Mutating a minibinder against a hemerythrin-like protein from Ignavibacteria

The target, a hemerythrin-like domain-containing protein: MEFSKDPLKILLEEHQEGLQHLARLEQAAESIQANGFSTEAIEEIIEAVRWMNNDVREHILREERYLFPVIERHGSELPESMRNDHHELRSAFSQFMEIVQEIERGRMRGSSIHEIVQISLHIVTIMRNHITRENELLFPLAKRLLSVEELTLVATNMGHGSL

The starting minibinder, 78 residues long: SPPAEEILRAAAKAFIQAVNDGDEDRAEDILEQMFELAERSGAIDAFIAILEELLEKVKHKDARGDLRMYIYRARKQQ

Here is the predicted structure of the unmutated complex.
Amino acid sequence: MEFSKDPLKILLEEHQEGLQHLARLEQAAESIQANGFSTEAIEEIIEAVRWMNNDVREHILREERYLFPVIERHGSELPESMRNDHHELRSAFSQFMEIVQEIERGRMRGSSIHEIVQISLHIVTIMRNHITRENELLFPLAKRLLSVEELTLVATNMGHGSL
Amino acid sequence: SPPAEEILRAAAKAFIQAVNDGDEDRAEDILEQMFELAERSGAIDAFIAILEELLEKVKHKDARGDLRMYIYRARKQQ
């Protein structure tokens, strides 16, 4: 028998882990701005792509698939605002991945490095703002609106819905 | 090849001159031309060694960043 955890606590914990990744990405981008290109900094930026494609992608999908619809059944429009944030994030991730592919192919110039620094800092900004809005607005609303049965169903689906 | 290495070393002097002139675009273009020559000529090892020598001489932050970037790119070819 598996124990269901509070799904909002799980998502909050993932946000705290995400903030650590964003701090490392920010530090790497700022290091390049201050000191120019370094292998250590660029490889930390490239590692952020792995985290985005794995952890962030799955986090967003679980929210959109299993949490947001339950909140919307109670009449809230907050989930649509969060989907707009997710759309902005996906667009920024796409740009980030294109630049990283050029770096991995050995095609980067100084303009590519400037560009990846700018998109890295942009991602940090929009993702922190999004995390804050979920933590301060969406999750407290979910806690007030959702029954224990609804929260339990979300937790179960999030634990078994990863495909 | 020895002729490619001689061209690369002459270009390294031109790079230093461009850095000293504050001409960042020219300095980067010189590195790109050196890299392309090293690729065509199979002289990537010499290119890396020359740029590592330049790192010992060059103090300008952005020029040092460009040198490290081209070393990184060259090592990806290996």

The site spans two stretches of the target, each part helix and part loop. One runs from Gln33 to Ile46 and includes Phe37; the other runs from Ile103 to Ile113 and includes Met108 and Arg109. Binder helix 4 lies across both, while helix 2 brings acidic side chains to target Arg109. All structures and effects on binding here are computed from a model's assessment of the interface, not measured.

Round 1. G65S replaces a helix 4 glycine that only grazes target Gly36 and Phe37. The mutation is predicted to boost binding and enters the parent sequence, the best design so far. Ser65 rests against Gly36 and hydrogen-bonds to the Phe37 backbone, which probably outweighs binder Arg68 losing its packing on Phe37.

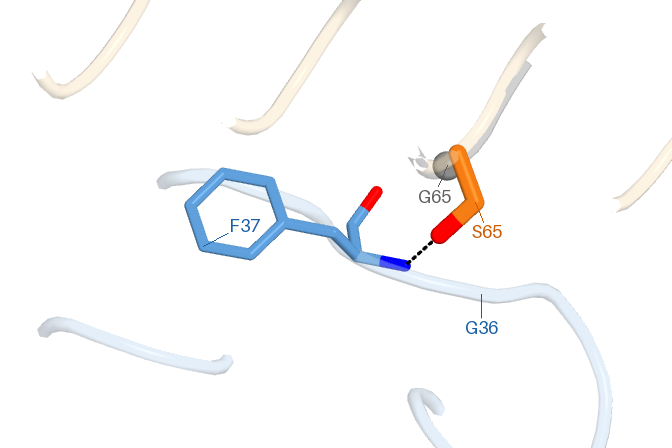
G65S beside target Gly36 and Phe37, with the old residue gray, the new one orange and the target blue. In every panel, a dashed line is a polar contact in that particular model; only those that persist from model to model count as bonds in the text.

Round 2. E32Q changes a helix 2 glutamate with no stable target contact, and M69V shortens a helix 4 methionine lying against target Phe37, Met108, Arg109, Gly110 and Ile113. Predicted binding is about the same, so neither is kept. Gln32 brushes Arg109, while Val69 retains all but the Arg109 contact. New hydrogen bonds from binder Glu28 to target Ser111 may offset lost packing.

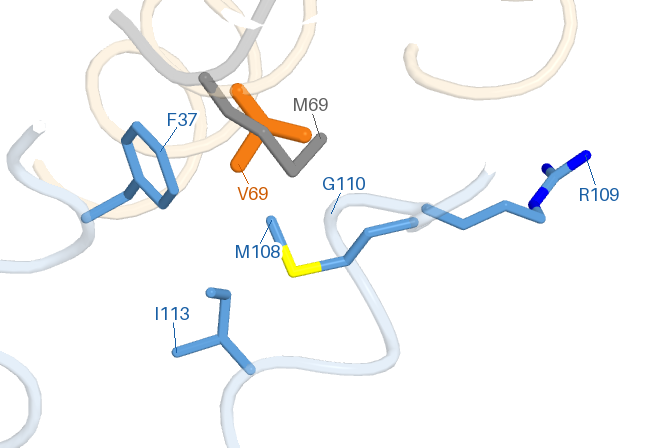
M69V among target Phe37, Met108, Arg109, Gly110 and Ile113.

Round 3. Y72Q replaces the helix 4 tyrosine nestled among target Phe37, Thr39, Ile42, Glu43 and Met108. The variant is expected to be a much weaker binder, and it cannot be placed reliably on the target. Glutamine probably lacks the broad surface needed to cover this largely hydrophobic patch.

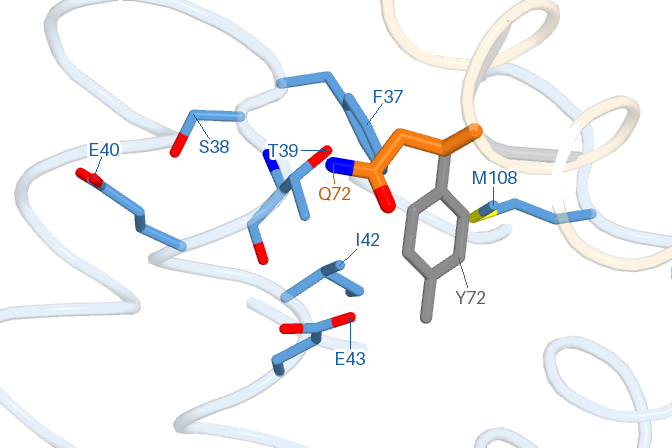
Y72Q overlaid on the parent pose, near target Phe37, Ile42 and Met108.

Round 4. F35L alters a helix 2 residue with no lasting target contact, while M69E puts a carboxylate where methionine meets target Phe37, Met108 and Ile113. The pair comes out far behind in the prediction, with no dependable bound arrangement. Burying a charge is a likely cause, although Leu35 could also disturb the binder's fold.

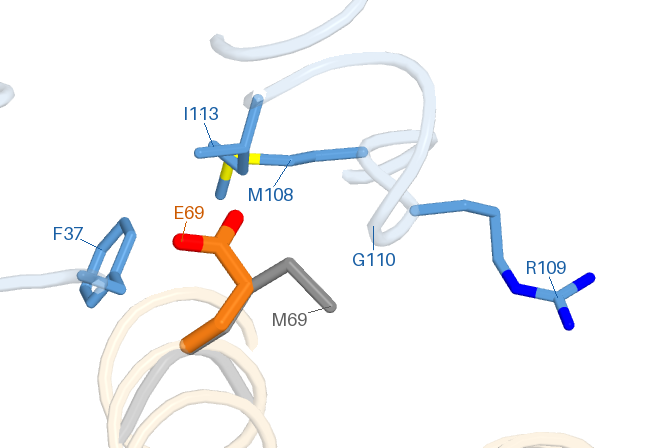
M69E overlaid on the parent pose, near target Phe37, Met108 and Ile113.

Round 5. S65T adds a methyl group to the serine bonded to the target Phe37 backbone, and M69Q puts an amide at methionine's hydrophobic contact. Together they are predicted to diminish binding sharply, leaving the pose uncertain. Either crowding at 65 or polarity at 69 could be responsible.

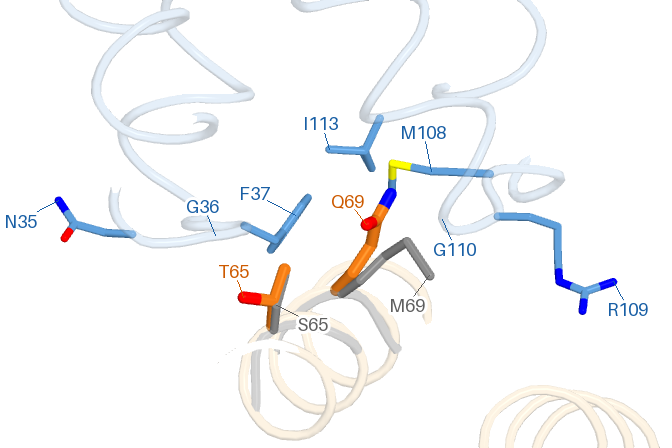
S65T and M69Q overlaid on the parent pose, near target Gly36, Phe37 and Met108.

Round 6. S65T, beside target Gly36, now comes with Y72L, which replaces the ring touching target Phe37 and Ile42. This variant is predicted to bind far more weakly, and no convincing complex emerges. Hydrophobicity alone may be insufficient at 72, but the threonine clouds that reading.

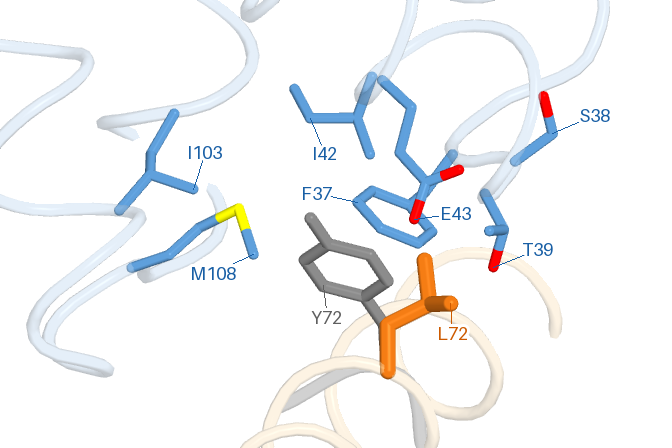
Y72L overlaid on the parent pose, near target Phe37, Ile42 and Met108.

Round 7. M69A trims the side chain spanning target Phe37 and the stretch from Met108 to Ile113. A large loss of binding is predicted. Ala69 reaches only Phe37, which suggests that this position needs enough bulk to bridge both halves of the site.

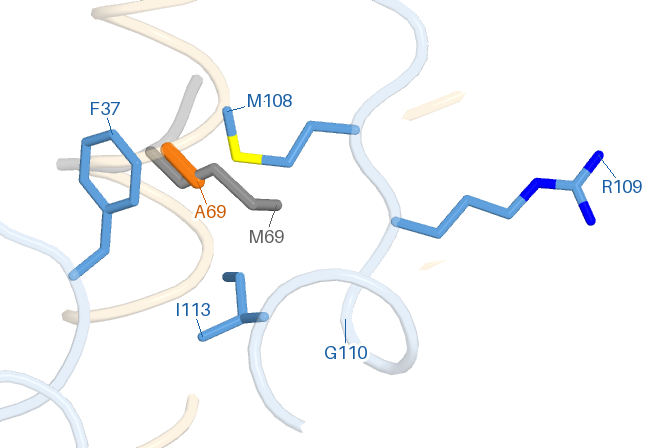
M69A with target Phe37, Met108, Arg109, Gly110 and Ile113.

Round 8. R73K changes a helix 4 arginine that leans on target Met108 and hydrogen-bonds to the backbones of Gly106 and Met108. It comes out ahead in the prediction and joins Ser65 in the parent sequence. Lys73 keeps just the Met108 interactions, so the contacts do not explain the gain.

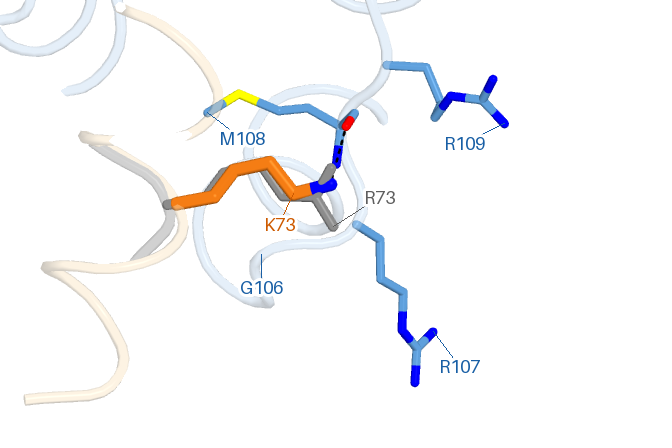
R73K beside target Gly106, Arg107, Met108 and Arg109.

Round 9. D29Q neutralizes a helix 2 aspartate salt-bridged to target Arg109, and R68N shortens a helix 4 arginine bonded to the target backbone at Asn35 and Phe37. The result is expected to be a weaker binder. Gln29 loses steady contact, Asn68 only skims Phe37, and binder Glu28 stops packing against Arg109. Both lost charge pairing and lost reach may contribute.

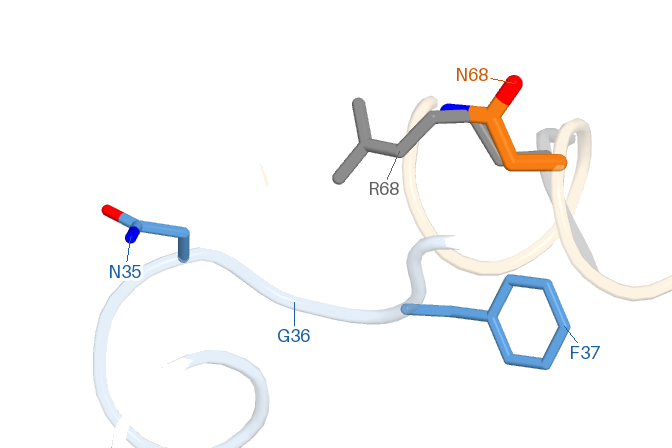
R68N beside target Asn35, Gly36 and Phe37.

Round 10. E28D shortens a helix 2 glutamate that lies along target Arg109, pairs with its charge and hydrogen-bonds to the Gly110 backbone. This is predicted to diminish binding. Asp28 holds no stable contact, apparently falling short of the target in this background.

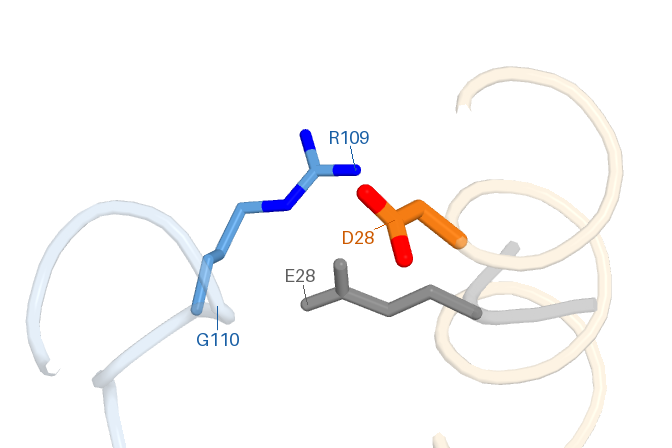
E28D near target Arg109 and Gly110.

Round 11. E28T removes that same partner of target Arg109, while M69L branches the side chain between target Phe37 and Ile113. The prediction puts this variant far behind. Thr28 hardly reaches the target, and Leu69 keeps only Phe37 and Met108. The missing salt bridge and narrower packing plausibly add up.

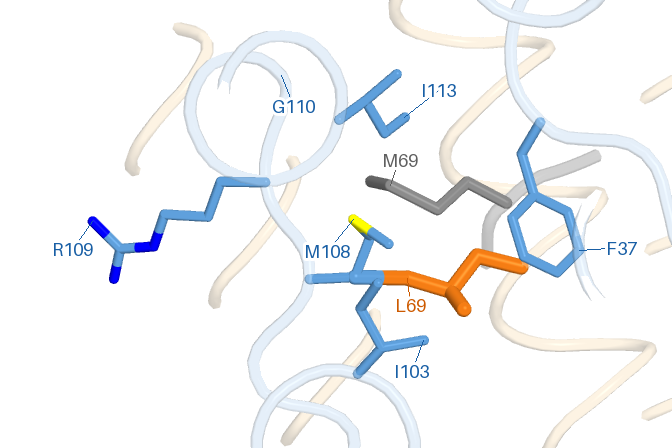
M69L among target Phe37, Ile103, Met108 and Ile113.

Round 12. E32Y replaces a glutamate that now grazes target Arg109, and Y72L again swaps out the ring against target Phe37 and Ile42. Much weaker binding is predicted, with no reliable pose. The mutation shared with round 6 casts suspicion on Leu72, though neither round isolates it.

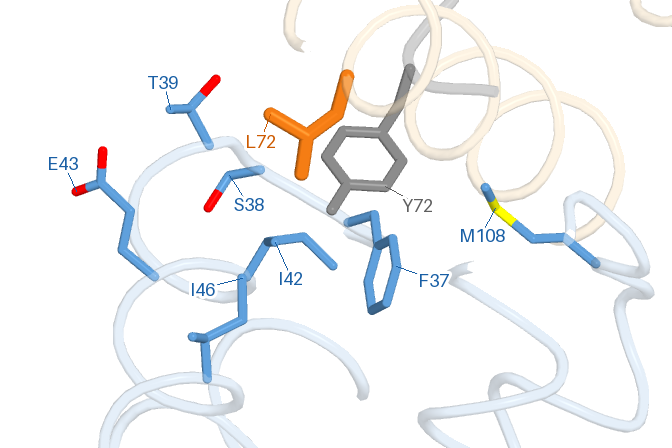
Y72L with target Phe37, Thr39, Ile42 and Met108.

Round 13. E28K reverses the charge of the glutamate paired with target Arg109. It is predicted to diminish binding greatly. Lys28 finds no steady partner, and binder Asp29 loses its own salt bridge, consistent with repulsion disrupting the acidic group around Arg109.

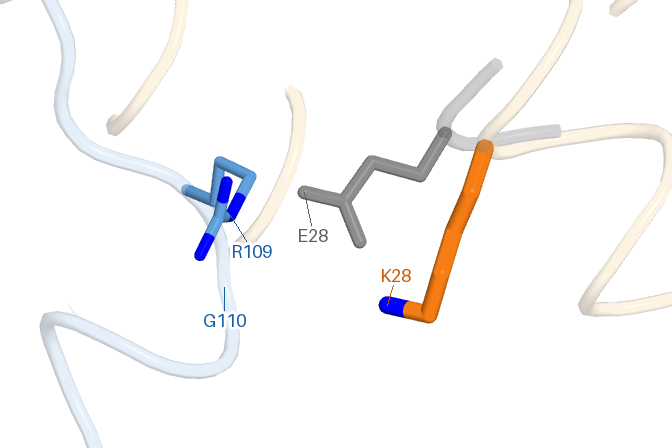
E28K near target Arg109 and Gly110.

Round 14. Y72S keeps a hydroxyl but removes the ring that covers target Phe37, Ile42 and Met108. The variant comes out far behind in the prediction and has no well-defined placement. As in round 3, a smaller polar residue seems unable to replace the ring's packing.

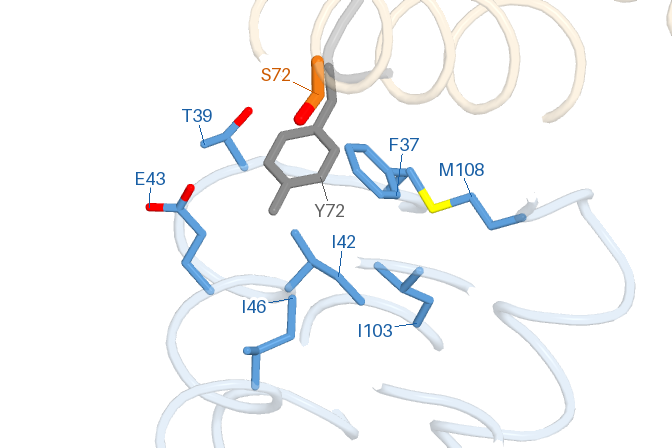
Y72S overlaid on the parent pose, near target Phe37, Ile42 and Met108.

Round 15. Y72M offers the tyrosine's patch a flexible hydrophobic chain, and K76Q neutralizes a helix 4 lysine at the edge of target Glu104. A far weaker binder is expected, again without a trustworthy pose. Loss of the ring fits the other results at 72, although Gln76 may contribute.

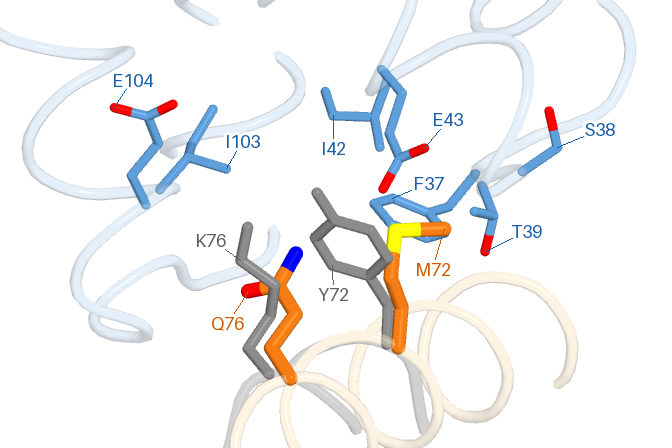
Y72M and K76Q overlaid on the parent pose, near target Phe37, Ile42 and Glu104.

Round 16. E28D shortens the glutamate on target Arg109 and Gly110, and D66L replaces a helix 4 aspartate with no steady target contact. The variant is predicted to bind more tightly, and both mutations enter the parent sequence. Asp28 now keeps the salt bridge and backbone hydrogen bond, and binder Glu32 also packs and pairs with Arg109. Since E28D alone falls behind on the same parent sequence, D66L appears to make the difference. Leu66 only brushes Gly110, so its effect may be indirect.

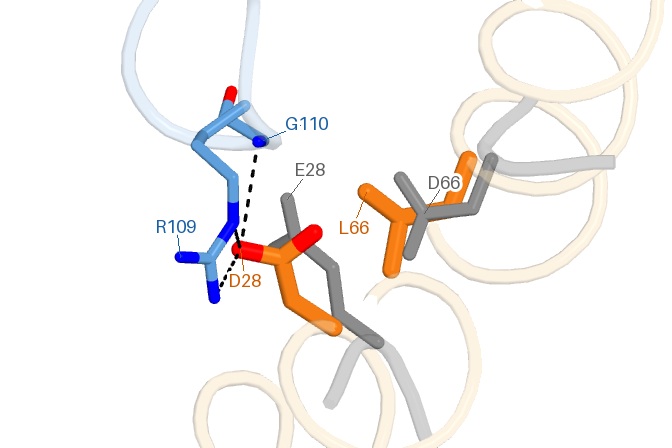
E28D and D66L near target Arg109 and Gly110.

Round 17. R40K exchanges basic residues at a helix 2 position that does not engage the target. Predicted binding is essentially unchanged, and the parent sequence stays. Lys40 makes no stable contact either, which is probably why.

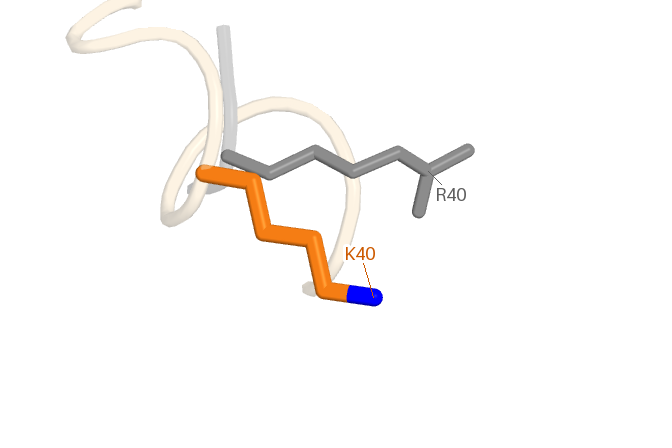
R40K, with no target residue close enough to be drawn.

The best design carries E28D, G65S, D66L and R73K. It has a confidently modelled interface and is predicted to bind far more tightly than the starting design.

Its sequence: SPPAEEILRAAAKAFIQAVNDGDEDRADDILEQMFELAERSGAIDAFIAILEELLEKVKHKDARSLLRMYIYKARKQQ

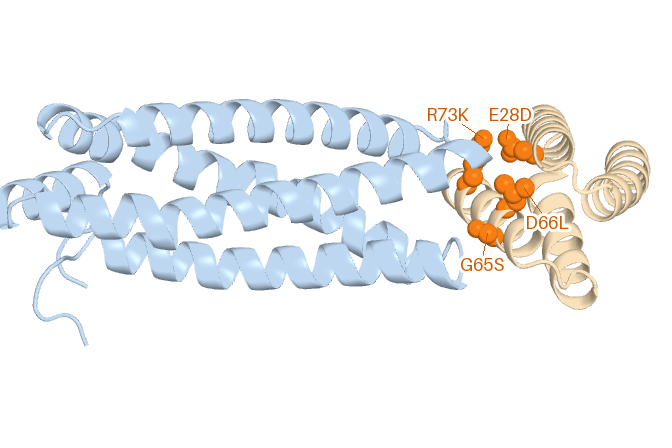
The final complex, with the target pale blue, the binder pale orange and side chains that differ from the start as orange spheres.

The predictions favor a hydrophobic center on binder helix 4. Tyr72 covers target Phe37, Ile42 and Met108, and every variant without it falls far behind, though no other aromatic residue is tried. Met69 bridges the two halves of the site. Valine holds level there alongside E32Q, whereas alanine falls far behind, as do the double mutants containing leucine, glutamine or glutamate.

Around that center, the predictions favor hydrogen bonds to the target's backbone from a small Ser65, a long Arg68 and Lys73, with binder Lys61 against target Ala34 and Asn35. On helix 2 they favor acids at 28, 29 and 32 around target Arg109, with aspartate at 28 favored only in the company of Leu66. They argue against removing the ring at 72, putting a tiny or polar residue at 69, or placing a positive charge at 28.